Nanobody substitutions against a bacterial DNA repair protein

The target is a DNA repair protein from Pseudomonadota, possibly a single domain of it. Everything said here about structure and binding is computed, and none of it has been measured.

Target sequence, numbered from 1 along the chain as shown: MNTMTVDDFHATIEFDPELDMFRGEILGLNGGADFYGKNPKELRTELKRSLQTFLDVCKEKGIEPRRHIA

Starting nanobody, numbered the same way: EVQLLESGGGLVQPGGSLRLSCAASGRASEIKIYGWFRQAPGKGREFVATILEIGGRTYYGDSVKGRFTISRDNSKNTAYLQMNSLRAEDTAVYYCAAALVYTRGVRDERSYWYWGQGTQVTVSS

Modelled complex:
């Protein structure tokens, strides 16, 4: 399993054969914030962009960004 | 902030066609996903179609597959829903929705953070 970490958020990375790209899924979110990239550098850039966008919307709407797992 | 405005609704006979438009403003160039949902009187909101920026990938609800086509024109920040072979069961208020990030739950209305006010489509003889 391939993973990345940015700012204490973890993402899983998997290959998307239809797009010939890698797709990331940020874990533990109260919602979804996926991203795509062709290589590790692009994946980290897109992870940061998607995460920041998700956090901004959560702040705007007053939503807790992390899913609480009992 | 994203604002969505639907247009193109109206009255049409069974078998007819309509094309809905969803004009986006604000951070519209950052929209990764457009979706269409509909709600008939007395029913819950139903997923109709979605289109992703990446790869132009599309998804359709089972009841509309083969009859409806979603598209987007990024130069105009607009999404479209071409509705062909319309039936009485397609009568509903159609809502445009959008998200600025990708998600796997494209059929789930909770994946969309921005919504239009809806446009009425009525299919009747």

What happens when Gly105Arg puts a long, positively charged side chain into the binder's CDR3 loop?

Result: The substitution is predicted to improve binding, and the variant becomes the incumbent. Gly105 has no steady contact with the target, while Arg105 comes near the target's Arg67, a like charge. Nearby, binder Arg104 loses its salt bridge to target Asp34 and its contact with Glu25's side chain. These contacts do not explain the gain.

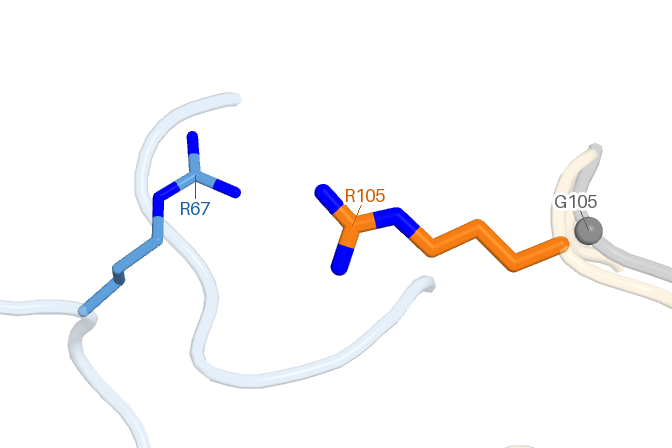
Close-up of Gly105Arg, with the old side chain gray, the new one orange and the target's Arg67 blue. Only one of the repeated predictions is pictured each time, with dashes for its possible hydrogen bonds; the text counts only contacts that most of the models share.

Does Ile54Val, which trims one carbon from a CDR2 side chain, change the outlook?

Result: The variant comes out level with the incumbent, which stays. Ile54 rests on the target's Leu19, Met21 and Tyr36, and Val54 touches the same three. Both side chains are greasy and similar in size, which probably makes them interchangeable here.

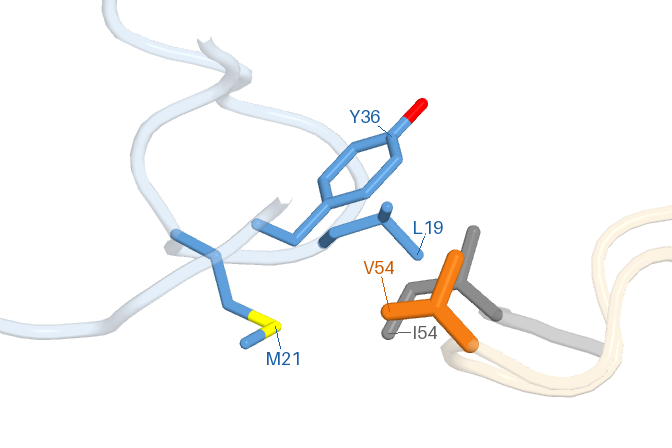
Close-up of Ile54Val beside the target's Leu19, Met21 and Tyr36.

Next door in CDR2, can Gly55Ala add a single methyl group?

Result: This variant comes out behind in the prediction, so the incumbent stays. Gly55 makes only marginal contact with the target's Leu19, and so does Ala55. Binder Trp113 even gains a contact with target Phe54. Nothing in the contacts accounts for the loss.

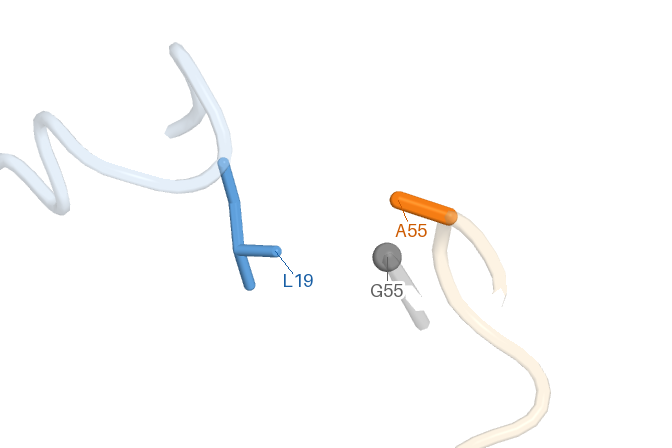
Close-up of Gly55Ala beside the target's Leu19.

What if Tyr102Lys swaps a CDR3 aromatic ring for a flexible, positively charged chain?

Result: The swap is predicted to be harmless, neither gaining nor losing noticeably, and is not carried forward. Tyr102 lies against the target's Asp34 and Tyr36, and its backbone hydrogen-bonds with that of Asp34. Lys102 keeps the backbone bond and the Tyr36 contact. Binder Arg104 gains a salt bridge to target Asp16, which may offset small contacts lost by binder Ile54, Arg57 and Leu100.

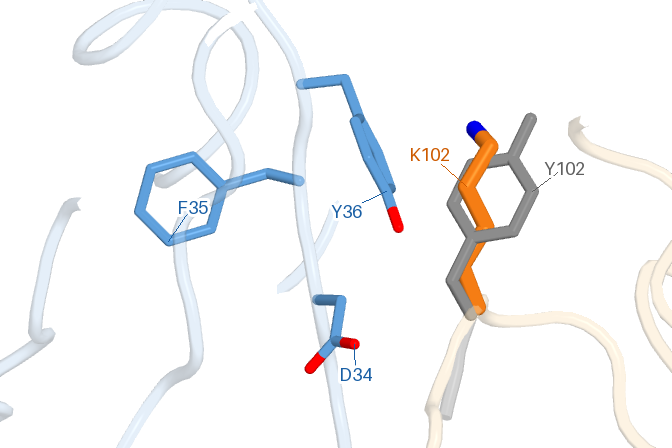
Close-up of Tyr102Lys beside the target's Asp34, Phe35 and Tyr36.

Can Arg104Trp replace a CDR3 charge with a large aromatic ring?

Result: It is predicted to impair binding, and the incumbent stays. Arg104 forms a salt bridge with the target's Glu25 and lies along Arg23, despite the like charge. Trp104 instead hydrogen-bonds to Glu25, rests against it, and makes a backbone hydrogen bond to Asp34. The likely cost is the positive charge, which tryptophan cannot supply beside an acidic residue.

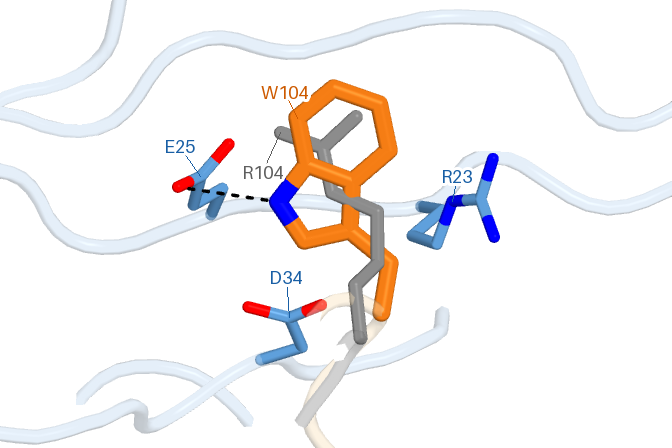
Close-up of Arg104Trp beside the target's Arg23, Glu25 and Asp34.

How much does the hydroxyl of Tyr102 matter, as tested by Tyr102Phe?

Result: Predicted affinity barely moves, and the incumbent stays. Phe102 keeps everything Tyr102 has: the paired backbone bond with the target's Asp34 and the contacts with Asp34 and Tyr36. The ring appears to do its work here without the hydroxyl.

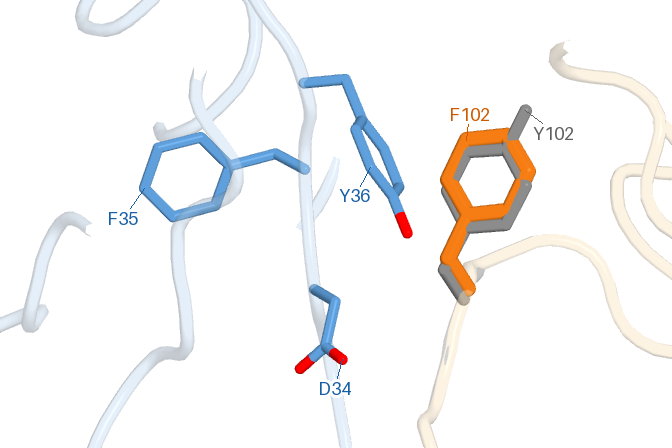
Close-up of Tyr102Phe beside the target's Asp34, Phe35 and Tyr36.

Trp113 sits near the end of CDR3; what does the smaller, more polar ring of Trp113Tyr do there?

Result: This one comes out ahead in the prediction and becomes the new incumbent. Trp113 covers the target's Val57, Lys61 and Ile63, and its backbone hydrogen-bonds to Lys61. Tyr113 keeps Val57, Ile63 and the backbone bond, giving up only the side-chain contact with Lys61. A smaller aromatic ring may simply suit this patch better.

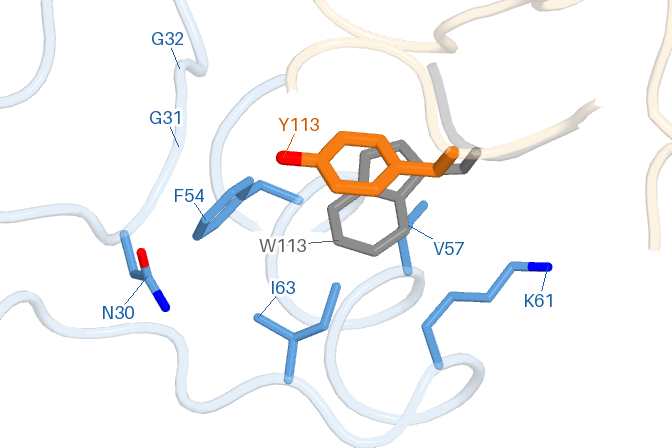
Close-up of Trp113Tyr with the target's Asn30, Gly31, Gly32, Phe54, Val57, Lys61 and Ile63.

Does Ala28Ser, a small polar change in CDR1, make itself felt?

Result: It is predicted to be neither helpful nor harmful, and the incumbent stays. Neither Ala28 nor Ser28 has a steady contact with the target, which fits the flat outcome.

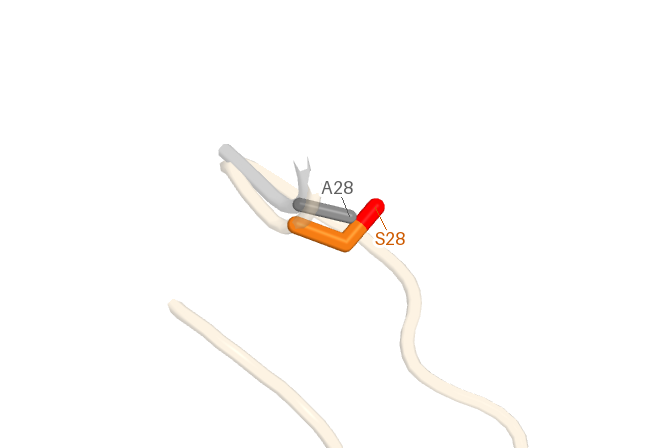
Close-up of Ala28Ser, where no target residue is close enough to be drawn.

And the same exchange at the start of CDR3, Ala99Ser?

Result: Here the substitution is expected to enhance affinity, and the variant takes over as the incumbent. Yet neither Ala99 nor Ser99 steadily touches the target, and no other contact changes. The reason therefore stays open; any benefit would have to come from something the contacts do not show.

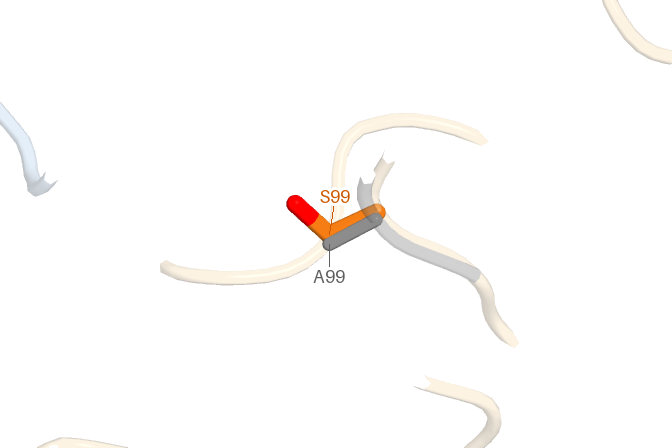
Close-up of Ala99Ser, where no target residue is close enough to be drawn.

What follows from Thr103Gly, which strips a CDR3 side chain away?

Result: The change is expected to reduce affinity, and the incumbent stays. Thr103 makes only slight contact with the target's Gly32 and Asp34, and Gly103 does the same. The visible difference is next door, where binder Arg104 loses its salt bridge to target Glu14. That lost pairing of opposite charges may be the cause.

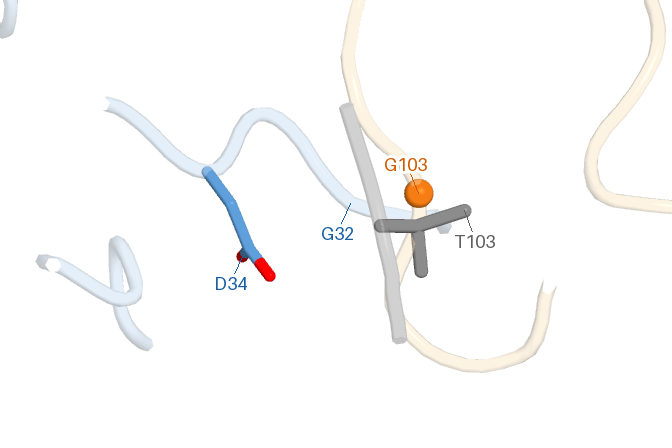
Close-up of Thr103Gly beside the target's Gly32 and Asp34.

Returning to position 102, what does a negative charge do in Tyr102Asp?

Result: It is predicted to be harmful, and the incumbent stays. The backbone bond with the target's Asp34 survives, but Asp102 places a second negative charge beside that residue and loses Tyr36. Binder Arg104 exchanges its salt bridge to Glu14 for one to Asp16, and Arg105 gains one to Glu25. Repulsion from Asp34 probably contributes to the poorer result, despite these new pairings.

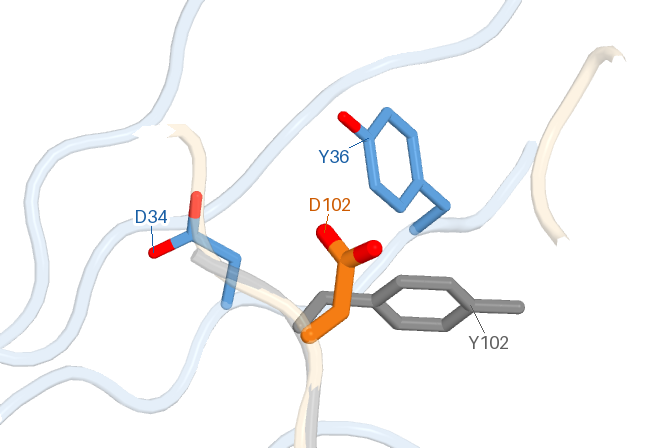
Close-up of Tyr102Asp beside the target's Asp34 and Tyr36.

Is Ile54Val any different now that the incumbent carries Arg105, Tyr113 and Ser99?

Result: No clear change is predicted, and the incumbent stays. In this background Ile54 touches the target's Leu19 and Tyr36, and Val54 touches both as well. As before, the two greasy side chains seem equivalent.

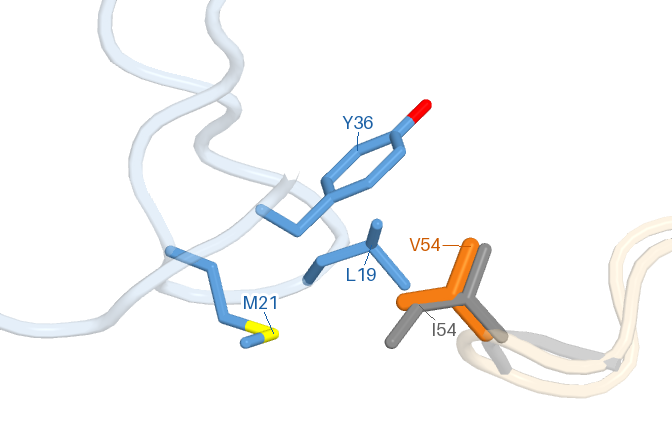
Close-up of Ile54Val, retested, beside the target's Leu19, Met21 and Tyr36.

Could Gly56Asp add a useful negative charge to CDR2?

Result: It is predicted to be harmless but no improvement, so the incumbent stays. Gly56 has no steady contact with the target, and Asp56 finds none. With no partner in reach, the charge has little obvious work to do.

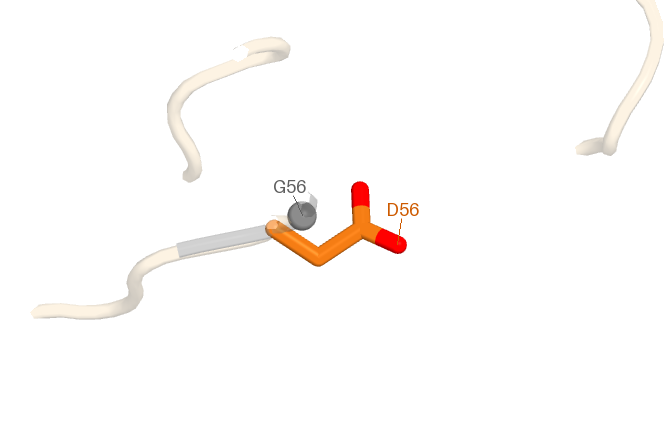
Close-up of Gly56Asp, where no target residue is close enough to be drawn.

Does Ala28Ser fare differently in the updated incumbent?

Result: The variant again ranks about even in the prediction, and the incumbent stays. Residue 28 still has no steady contact with the target, as alanine or as serine, so a small gain in polarity has nothing there to act on.

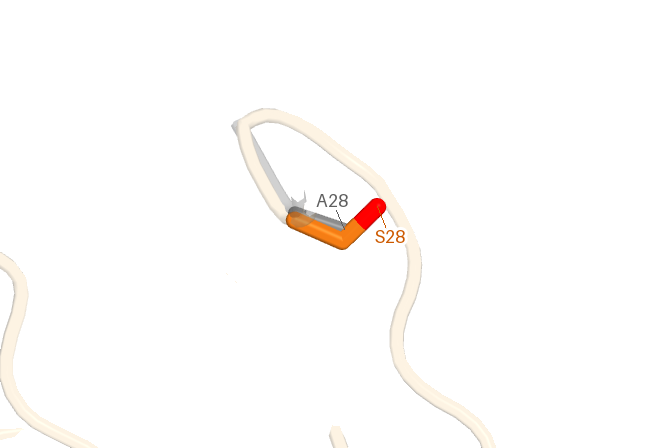
Close-up of Ala28Ser, retested, where no target residue is close enough to be drawn.

Is the positive charge of Arg110, further along CDR3, needed, or will Arg110Ser do?

Result: Predicted binding stays about the same, and so does the incumbent. Neither Arg110 nor Ser110 steadily touches the target, so this arginine appears dispensable for direct contact.

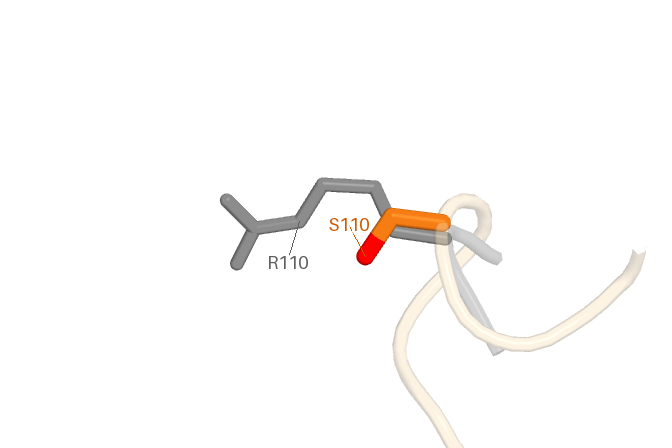
Close-up of Arg110Ser, where no target residue is close enough to be drawn.

Lysine has been tried at position 102; how does the bulkier positive charge of Tyr102Arg compare?

Result: This variant falls behind in the prediction, and the incumbent stays. Arg102 still lies against the target's Asp34 and Tyr36, and its backbone now bonds with Ala33 as well as Asp34. Elsewhere, binder Arg104 trades its salt bridge to Glu14 for one to Asp16, while Arg57 loses Leu19 and Leu100 loses Thr53. The lost Glu14 bridge may matter, since the lysine variant showed no such loss. Positive charge alone cannot be the explanation.

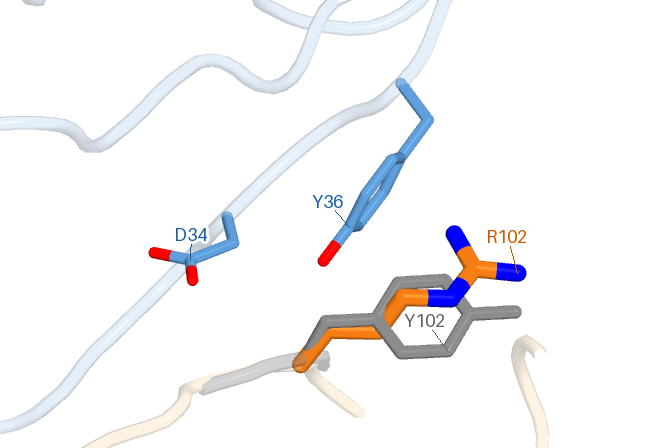
Close-up of Tyr102Arg beside the target's Asp34 and Tyr36.

What remains at position 113 if Tyr113Gly removes the ring altogether?

Result: The substitution is predicted to impair binding, and the incumbent stays. Tyr113 covers the target's Val57 and Ile63; Gly113 keeps only the backbone hydrogen bond to Lys61. Binder Tyr114 also loses its contact with Glu60. The missing greasy, aromatic surface is the likely reason.

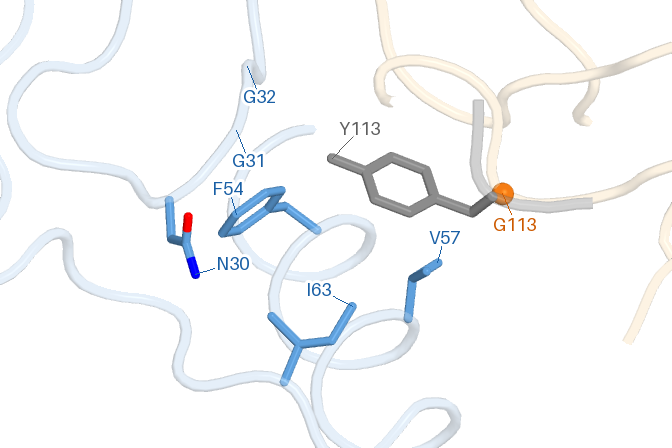
Close-up of Tyr113Gly with the target's Asn30, Gly31, Gly32, Phe54, Val57 and Ile63.

Can Val101Met reach further from CDR3 with a longer greasy chain?

Result: The variant is predicted to bind about as well as the incumbent, which stays. Val101 nestles against the target's Ala33, Thr53 and Phe54; Met101 keeps all three and adds Val57. The extra contact brings no clear predicted benefit, perhaps because valine already covers the patch well enough.

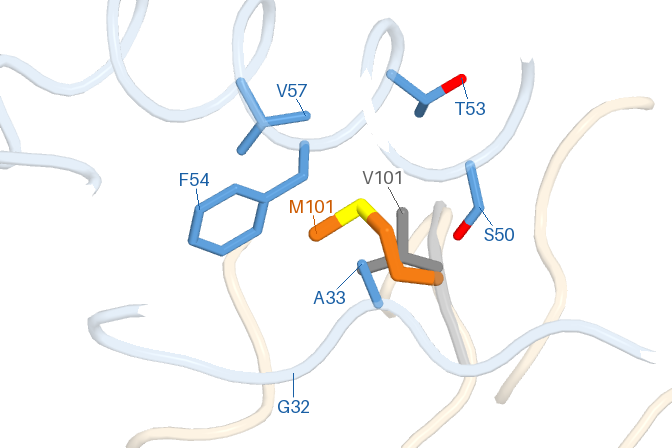
Close-up of Val101Met with the target's Gly32, Ala33, Ser50, Thr53, Phe54 and Val57.

Which design stands at the end? The incumbent with Gly105Arg, Trp113Tyr and Ala99Ser is the overall best, predicted to bind far better than the starting nanobody.

Final nanobody: EVQLLESGGGLVQPGGSLRLSCAASGRASEIKIYGWFRQAPGKGREFVATILEIGGRTYYGDSVKGRFTISRDNSKNTAYLQMNSLRAEDTAVYYCAASLVYTRRVRDERSYYYWGQGTQVTVSS

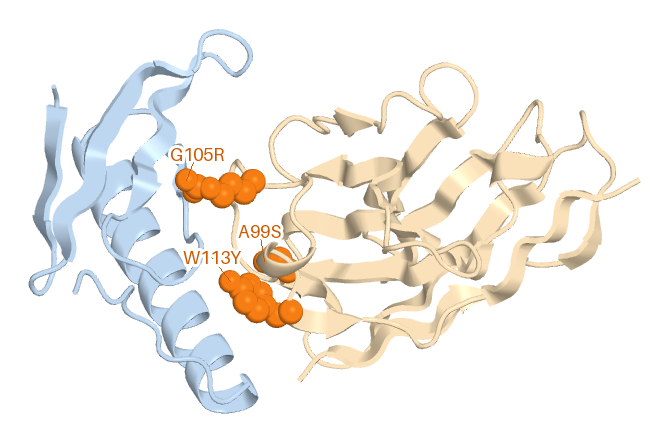
The whole final complex, with the target pale blue, the binder pale orange and the side chains that differ from the start shown as orange spheres.

What does this target want from a binder? The predictions favor a CDR3 that combines greasy, aromatic and positively charged side chains. Position 113 wants an aromatic ring over the target's Val57 and Ile63, with tyrosine preferred to tryptophan and glycine a poor choice. Position 101 wants a greasy side chain against Ala33, Thr53 and Phe54, and valine or methionine serves.

Position 104 favors arginine, whose charge can pair with the target's acidic Glu14; tryptophan is the only replacement tried there, and it fares worse. Position 102 accepts tyrosine, phenylalanine or lysine, but aspartate and arginine are predicted to hurt. In CDR2, position 54 takes isoleucine or valine against Leu19 and Tyr36, while Arg57 pairs with Asp16 and Glu18, though no replacement for it is tested.

Arg105 and Ser99 are favored for reasons the contacts leave unclear. Positions 28, 56 and 110 tolerate the changes tried. The predictions advise against adding negative charge beside Asp34, disturbing Arg104's bridge to Glu14, or altering Gly55 or Thr103 without good cause, since the one change tried at each is predicted to be harmful.